The target is acetolactate synthase from Jannaschia.

Target sequence: MIRVAALLLAVATPVVAQETIPSGQALVLWEVMWERIEGGGTQAVLRFIAPGVAREGGTVGPEAALTDLDWLCATHAVPLSRLPAARADSVVITMMDRPVPRGVTDPDATQYFGLYTIENGECSPEDY

Starting nanobody, numbered sequentially like the target: EVQLVESGGGLVQAGGSLRLSCVASGINANVNFMAWYRQPPGNERDWVATIVLNSPLYADSVKGRFTVSRDNAKNTLYLQMNSLEPEDTATYYCWDLLRDIWGQGTLVTVSS

Modelled complex:
């Protein structure tokens, strides 16, 4: 709810007016995939490497990481959703301090993720 | 400022193949979040393919015949078009989804 206030202030300005990630951390989009969801539908999964979220040596804590996830949804998933054939029913954004294959548990890795739906050009996070 | 330039279009017989290129240039240019569109003569632009990193998506009309790929070292997006049909005749455009930037297009004509 508070994350969409920027849209009201700049009707012609997209939510992505901020050009740098809120935490200032470095990250790289590492993997994108499209998965079928049980019961039908498609989920887009965008996976980023973000060394700054590491439990040891990292400078980005949980609150900042969650804010960054919302920003990544707005800057990467929303543009993708403008293509109806590429639109997914839900989006997962993942940040990992090191590469972890999808579906693999690595107890030394730190991961944050957010689940979103996109409607009318806005990311709506699911409850955590 | 990023610019996109397509090339590789031309005249080809039905059943033939062409490979299109789209070179991205400028400060911070990349081809991480890209699409191909085409505009048949007298028609609107239709989506052809999207690639995000290494994950492609295709329109049903080209699936199995077209392959989108990219070369990060050259900031170049490719469209390999096989088994071309006369209805594939169009001007083909590359599009940077994140920057909302289009190339100038390259014409592909497929003869019977």
């Amino acid at each position: 709810m508070i994350r969409v206030a920027a849209l009201l202030l700049a009707v012609a300005t997209p939510v992505v007016a901020q050009e740098t990630i809120p935490s200032g951390q470095a990250l790289v989009l590492w993997e994108v995939m499209w998965e079928r969801i049980e019961g039908g539908g498609t989920q887009a999964v965008l996976r980023f490497i973000a060394p700054g979220v590491a439990r040891e040596g990292g400078t980005v804590g949980p609150e900042a990481a969650l804010t960054d996830l919302d920003w990544l949804c707005a800057t990467h998933a929303v543009p993708l959703s403008r293509l109806p054939a590429a639109r997914a029913d839900s989006v997962v954004i993942t940040m990992m301090d090191r590469p972890v294959p999808r579906g693999v548990t690595d107890p030394d890795a730190t991961q944050y993720f957010g689940l979103y739906t996109i409607e009318n050009g806005e990311c709506s996070p699911e409850d955590y | 400022e990023v610019q996109l330039v397509e090339s590789g279009g031309g005249l080809v017989q039905a059943g033939g193949s062409l490979r299109l290129s789209c070179v991205a240039s400028g400060i911070n240019a990349n081809v991480n979040f890209m699409a191909w569109y085409r505009q048949p003569p007298g028609n609107e632009r239709d989506w052809v393919a999207t690639i995000v990193l290494n994950s492609p998506l295709y329109a049903d009309s080209v699936k199995g015949r077209f392959t989108v790929s990219r070369d990060n070292a050259k900031n170049t997006l490719y469209l390999q078009m096989n088994s071309l049909e006369p209805e594939d005749t169009a001007t083909y455009y590359c599009w940077d989804l994140l920057r909302d930037i289009w190339g100038q297009g390259t014409l592909v004509t497929v003869s019977s």

All structures and outcomes described here were computed, and none was measured in an experiment.

The first round changed the binder's Leu57 to Gly, removing a CDR2 side chain that rested against the target's Trp34 and Ala86. The variant showed essentially unchanged predicted binding. Gly57 made no lasting contact and the binder shifted on the target, which suggested that it could do without this leucine. The starting design remained the template, the best design so far and the basis for the next substitution.

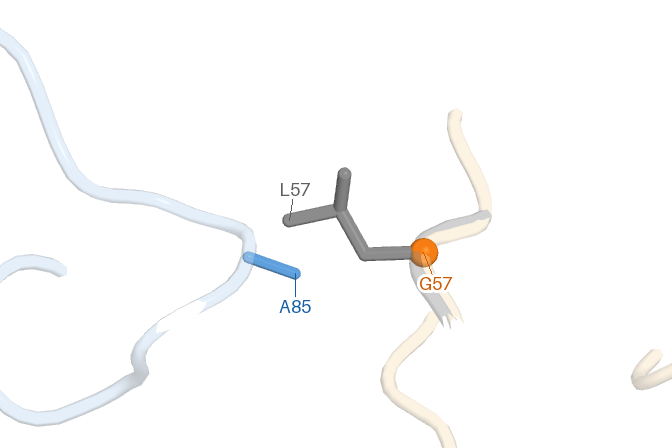
Leu57 to Gly near the target's Ala85, with the old binder overlaid on the new position, the old side chain in gray, the new residue in orange and the target in blue. Dashes in these pictures mark polar contacts in a single prediction; the text goes by what most predictions agree on, which may be fewer bonds.

Round two took the same Leu57, next to the target's Trp34 and Ala86, to Gln. Carrying it, the binder formed a modelled interaction that roughly matched the template's. Glutamine lost Ala86 but still reached Trp34, probably because its methylene groups can lie against an aromatic ring. The template stayed as it was.

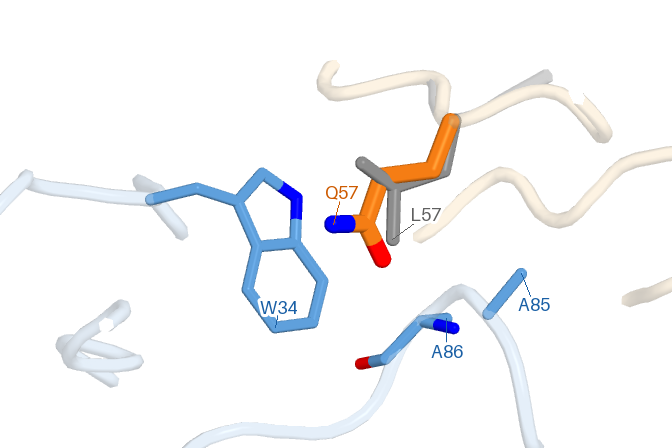
Leu57 to Gln, with the target's Trp34, Ala85 and Ala86.

Next came Phe33 to Leu in CDR1, where the binder's ring touched the target's Leu29 and Leu80. With this substitution, the binder was predicted to hold the target about as before. Leu33 kept only Leu29, while the binder's Val52 picked up the target's Trp34, perhaps offsetting the loss. Phenylalanine was retained.

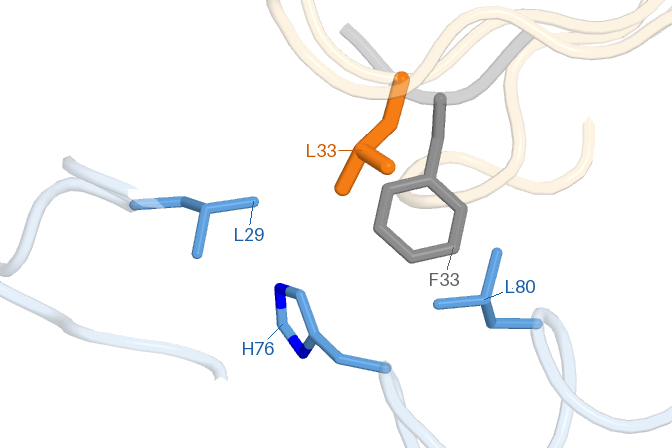
Phe33 to Leu, with the target's Leu29, His76 and Leu80.

In round four, the binder's Val52, a CDR2 residue lying against Val32 on a target strand, became Trp. Predicted binding went down. No reliable bound arrangement emerged, so there were no new contacts to read, but an indole may simply have been too large for the space. Valine stayed.

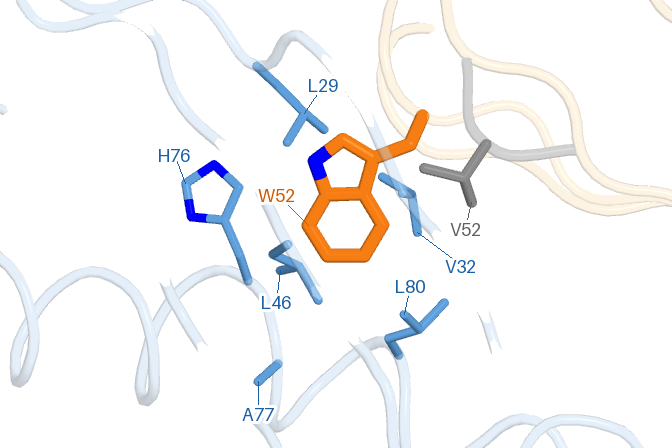
Val52 to Trp, with target residues including Leu29, Val32, Leu46 and Leu80.

Round five changed Phe33 to Gly, stripping away the binder side chain that met the target's Leu29 and Leu80. This variant showed reduced predicted binding and could not be placed on the target with confidence. Leucine had preserved some hydrophobic bulk here, whereas glycine probably left a hole. The substitution was dropped.

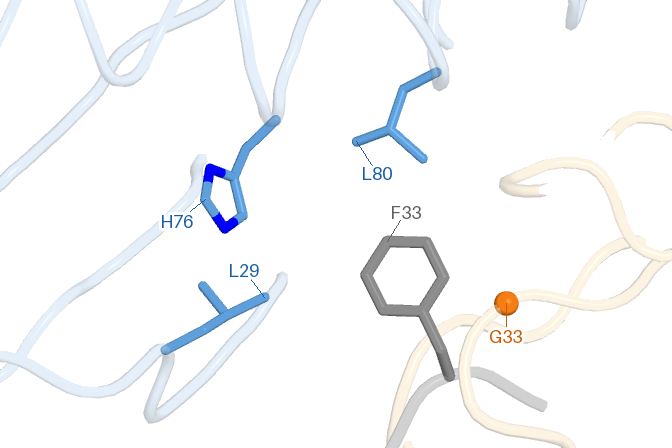
Phe33 to Gly, with the target's Leu29, His76 and Leu80.

Round six paired Phe33 to Thr with Val52 to Leu, altering the binder's contacts with the target's Leu29 and Leu80 and with its Val32. The modelled interaction was weaker than the template's, and the binder's position was uncertain. Threonine may have been too small or leucine too long, but the two effects could not be separated. Neither was kept.

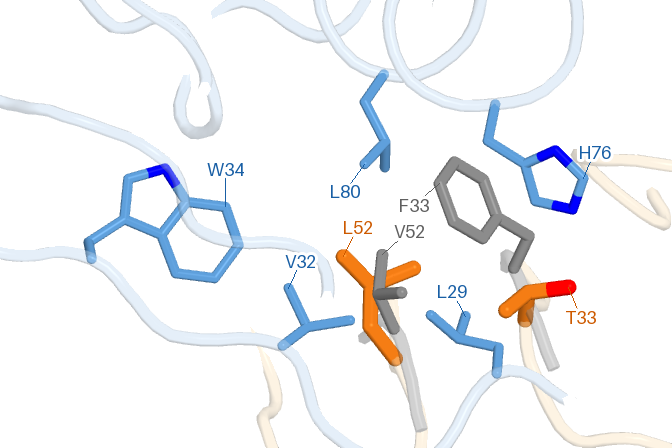
Phe33 to Thr and Val52 to Leu, with the target's Leu29, Val32, Trp34, His76 and Leu80.

Round seven combined Phe33 to Tyr with Leu98 to Lys. The binder's Phe33 had touched the target's Leu29 and Leu80, and Leu98, in CDR3, had touched His76 and Pro79 on a target helix. With both adopted, the binder was predicted to bind more tightly, and this became the template.

Tyr33 kept both leucines, added contact with His76 and hydrogen-bonded to its backbone, while Lys98 kept Pro79. Backbone hydrogen bonds also appeared from the binder's Ser55 and Leu97 to the target's Trp34 and Arg82, respectively, although the binder's Leu53 lost the target's Glu31. Tyrosine's hydroxyl was a plausible source of the gain, but neither substitution was tested alone.

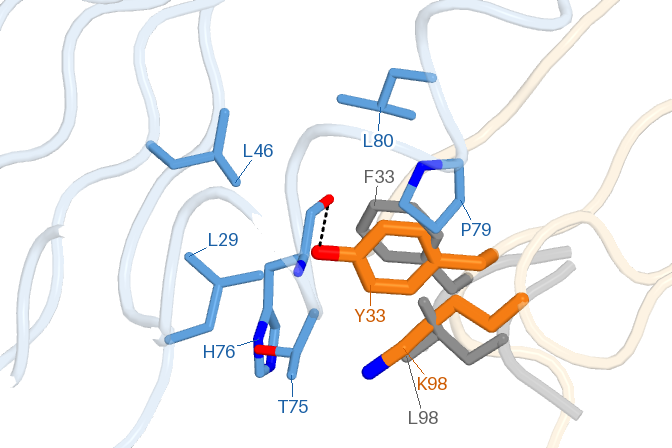
Phe33 to Tyr and Leu98 to Lys, with target residues including Leu29, His76, Pro79 and Leu80.

Round eight repeated Leu57 to Gln on the new template, again replacing the binder's contact with the target's Trp34 and Ala86. This time predicted binding fell sharply, and no dependable complex was found. The contacts did not explain the contrast with round two, but tolerance of a substitution evidently depended on the rest of the binder. Leu57 was retained.

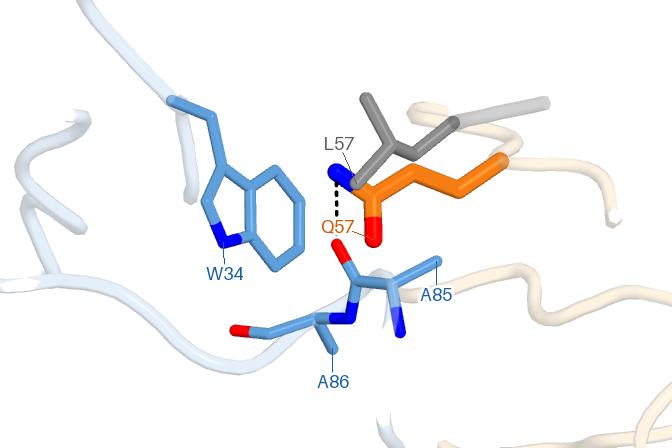
Leu57 to Gln on the Tyr33 and Lys98 template, with the target's Trp34, Ala85 and Ala86.

In round nine, the binder's Leu97 became Lys. This CDR3 leucine sat against the target's Pro79, Leu80 and Leu83, with a backbone hydrogen bond to Arg82. The variant showed greatly reduced predicted binding and had no well-defined place on the target. A long, charged side chain was probably hard to accommodate among those nonpolar residues, and it was discarded.

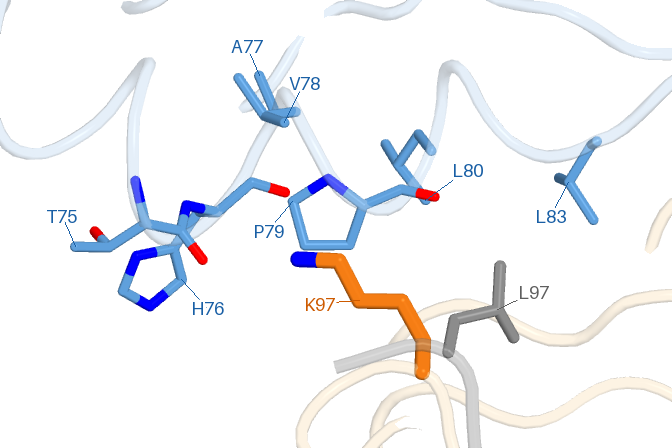
Leu97 to Lys, overlaid on the earlier design's position, with target residues including Pro79, Leu80 and Leu83.

Round ten changed the binder's Tyr33 to Leu, replacing a ring that touched the target's Leu29, His76 and Leu80 and hydrogen-bonded to the His76 backbone. The computed interaction was far weaker than the template's, with no trustworthy arrangement of the two proteins. Leucine had been an adequate substitute for phenylalanine in the starting design, so this template may have come to rely on tyrosine's reach and hydroxyl. Tyr33 stayed.

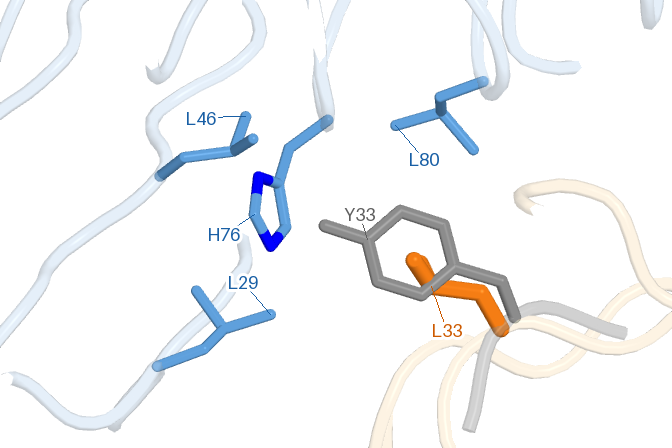
Tyr33 to Leu, with the target's Leu29, Leu46, His76 and Leu80.

Round eleven changed Leu97 to Ala, trimming the binder side chain that met the target's Pro79, Leu80 and Leu83. The binder was now predicted to bind much more tightly, and the variant became the template.

Ala97 gave up Leu80 but kept Pro79, Leu83 and the backbone hydrogen bond to Arg82. The binder's Tyr33 reached the target's Leu83, and its hydrogen bond moved from the backbone of His76 to the side chain. The binder's Thr50 gained a hydrogen bond to the target's Pro84 backbone, while Ser55 lost its contacts with the target's Val32. The smaller residue probably let the surrounding groups settle more snugly against the target.

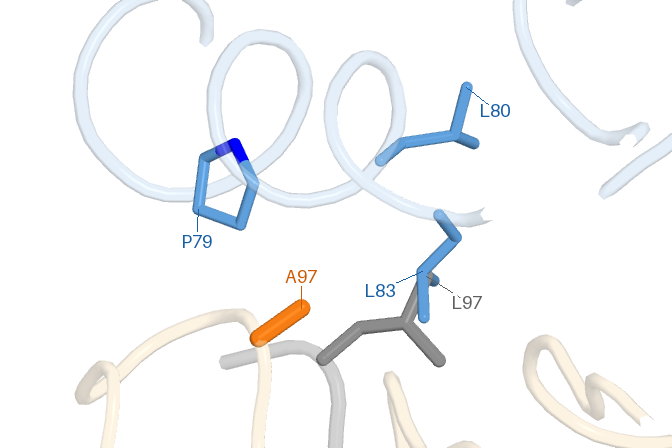
Leu97 to Ala, with the target's Pro79, Leu80 and Leu83.

In round twelve, the binder's Ser55, a CDR2 residue touching the target's Trp34, became Gly. Predicted binding dropped steeply, and serine was kept. Gly55 had no consistent contact. The binder's Asn54 gained a hydrogen bond to the target's Val32 backbone, Tyr33 traded the target's Leu29 for Pro79, and Lys98 lost the target's His76. Besides removing the Trp34 contact, glycine may have made the loop too flexible.

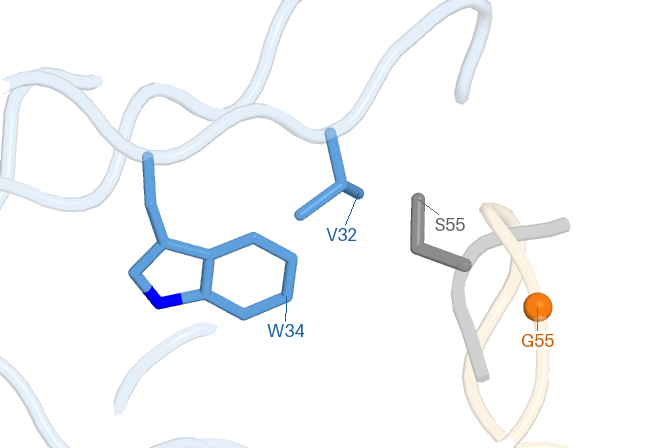
Ser55 to Gly, with the target's Val32 and Trp34.

Round thirteen changed Val31 to Thr, at a CDR1 position with no persistent contact to the target. The variant showed improved predicted binding and became the template. Thr31 made no lasting contact either. The binder's Leu53 gained the target's Trp30, Tyr33 exchanged the target's Leu29 for Pro79, and Lys98 moved from the target's His76 to Thr75. Similar shifts at positions 33 and 98 had accompanied the previous round's loss, so they hardly explained the gain. An indirect effect on loop shape was one possibility.

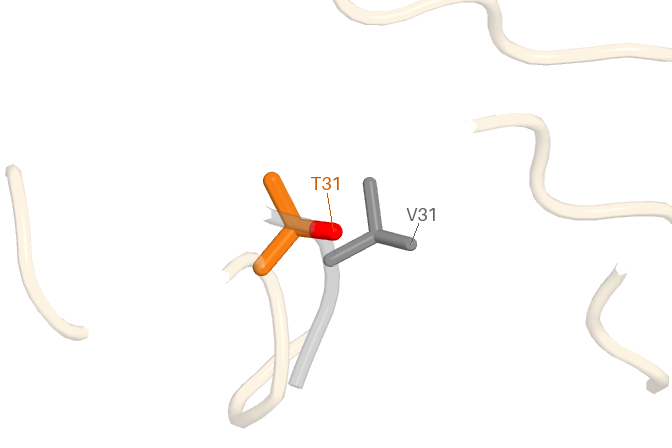
Val31 to Thr, with no target residue close enough to be drawn.

Round fourteen combined Tyr33 to Trp with Trp95 to Gln. The binder's Tyr33 touched the target's His76, Pro79, Leu80 and Leu83 and hydrogen-bonded to His76, while Trp95, in CDR3, lay against Arg82 and Leu83. Carrying both substitutions, the binder formed a far weaker modelled interaction, and the pair was dropped.

Trp33 reached Leu29 but lost Leu83 and the hydrogen bond, and Gln95 only grazed Arg82. The binder shifted, with its framework Trp47 moving from the target's Ala85 to Leu83 and Arg87. Either the lost hydrogen bond or the lost ring at position 95 could have been responsible.

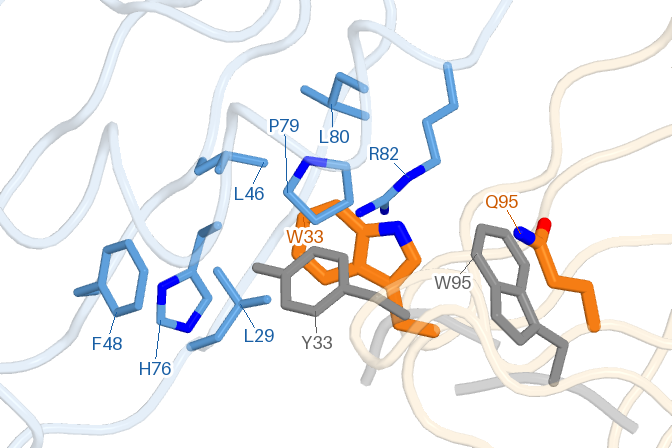
Tyr33 to Trp and Trp95 to Gln, with target residues including Leu29, His76, Pro79, Leu80 and Arg82.

Round fifteen changed the binder's Thr50 to Leu. This CDR2 threonine touched the target's Leu83 and hydrogen-bonded to the Pro84 backbone. With leucine in place, the binder was predicted to bind much more loosely. Leu50 touched both residues but had no hydroxyl for the bond. The binder's Tyr37 also lost Pro84, and Leu53 lost the target's Leu29 and Trp30, suggesting that the added bulk disturbed the wider fit. Threonine stayed.

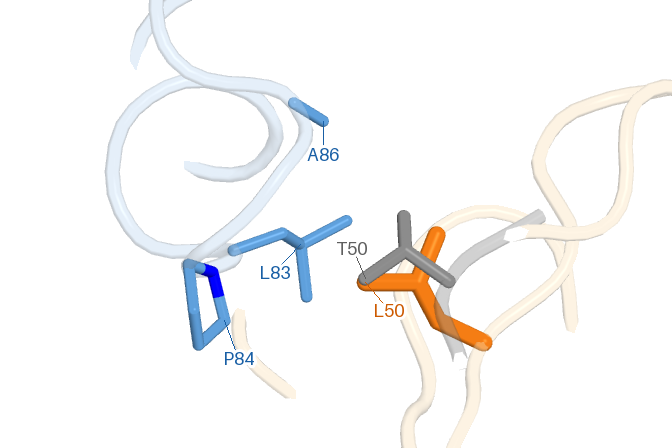
Thr50 to Leu, with the target's Leu83, Pro84 and Ala86.

In round sixteen, the binder's Leu57, by then touching the target's Trp34, Ala85 and Ala86, became Thr. Predicted binding stayed about level. Thr57 only brushed Pro84 and Ala85, while the binder's Tyr37 and Leu53 lost the target's Pro84 and Trp30, respectively. As in round one, the leucine's contacts seemed dispensable, but the template was left unchanged.

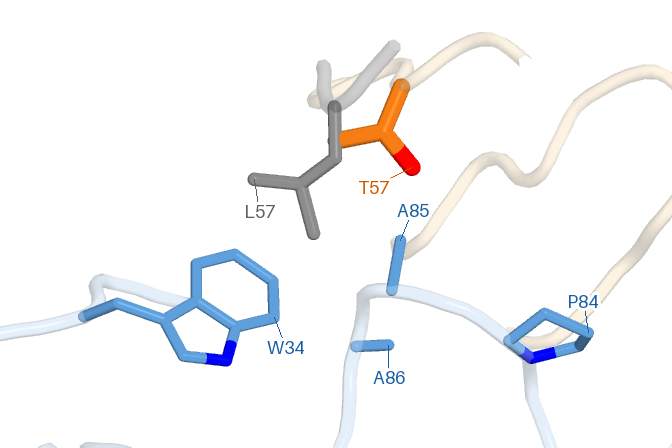
Leu57 to Thr, with the target's Trp34, Pro84, Ala85 and Ala86.

Round seventeen changed the binder's Ala35, at the end of CDR1 and only just in reach of the target's Leu83, to Ser. The variant showed reduced predicted binding and was not kept. Ser35 made only faint contact with Leu83 and Pro84, which explained little, though a hydroxyl without a partner may have been costly in this nonpolar spot.

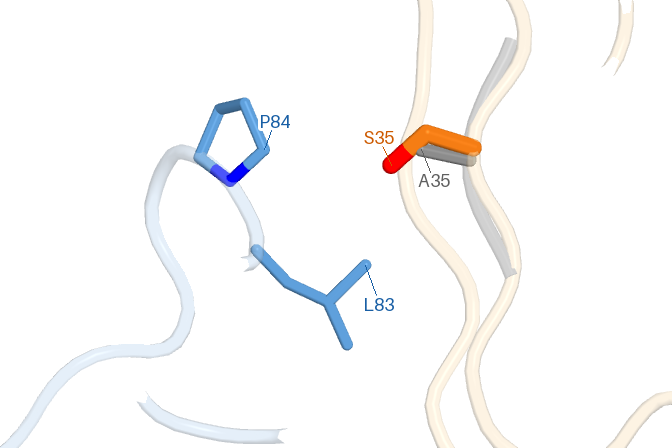
Ala35 to Ser, with the target's Leu83 and Pro84.

Round eighteen changed the binder's Lys98, which lay against the target's Thr75 and Pro79, to Asp. The computed interaction was weaker than the template's, so lysine stayed. Asp98 kept Pro79 and made a backbone hydrogen bond to Arg82, but it lost Thr75, and the binder's Tyr37 lost the target's Pro84. Aspartate probably offered too little nonpolar length to lie along the helix as leucine and lysine had.

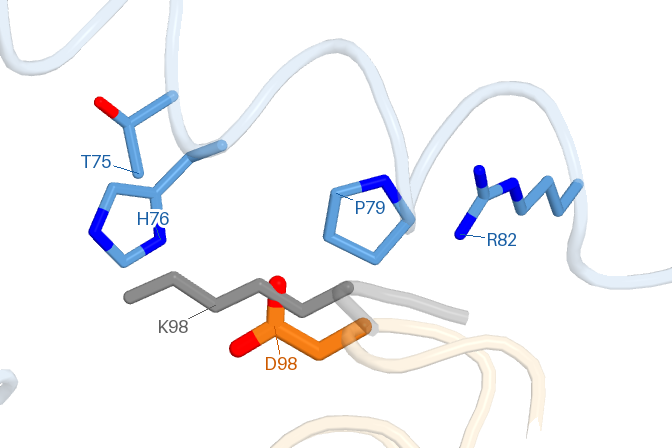
Lys98 to Asp, with the target's Thr75, His76, Pro79 and Arg82.

The best design overall was the template from round thirteen, carrying Val31 to Thr, Phe33 to Tyr, Leu97 to Ala and Leu98 to Lys. It was predicted to bind far better than the starting nanobody, with a confidently modelled interface.

Final sequence: EVQLVESGGGLVQAGGSLRLSCVASGINANTNYMAWYRQPPGNERDWVATIVLNSPLYADSVKGRFTVSRDNAKNTLYLQMNSLEPEDTATYYCWDAKRDIWGQGTLVTVSS

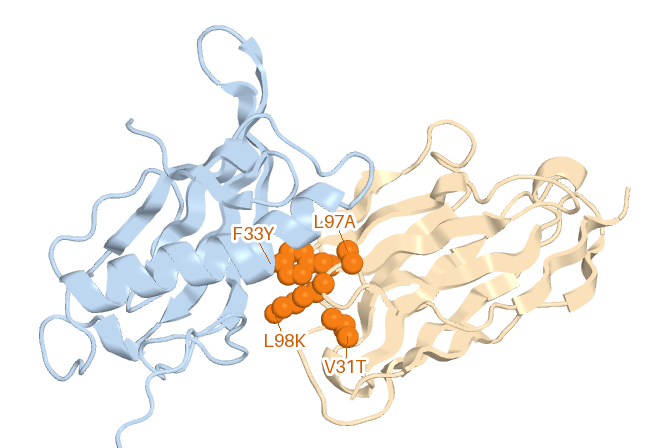
The whole final complex, with the target in pale blue, the binder in pale orange and the side chains that differ from the start as orange spheres.

The predictions favored a binder that covered two largely nonpolar parts of this target: the helix and loop from Thr75 to Ala86, and the strand residues from Leu29 to Trp34. Against the first, they favored a tyrosine at binder position 33, spanning the target's Pro79, Leu80 and Leu83 and hydrogen-bonding to His76, together with a small alanine at 97. Position 50 suited a compact threonine able to bond to the target's Pro84 backbone, and 98 suited a long side chain such as lysine. The binder's Trp95 covered the target's Arg82 and Leu83, though it was never changed alone.

Against the strand, the favored design kept a modest valine at binder position 52, the untested Leu53 across the target's Leu29 to Val32, and Ser55 beside the target's Trp34. Threonine was preferred at binder position 31 despite making no steady contact, and position 57 was usually tolerant, although glutamine was costly in one background.

The predictions argued against extra bulk at binder positions 50 and 52, lysine at 97, aspartate at 98, serine at 35, glycine at 33 or 55, and giving up Tyr33 once the interface had formed around it. Overall, they favored a close fit with a few well-placed hydrogen bonds over simply adding hydrophobic size.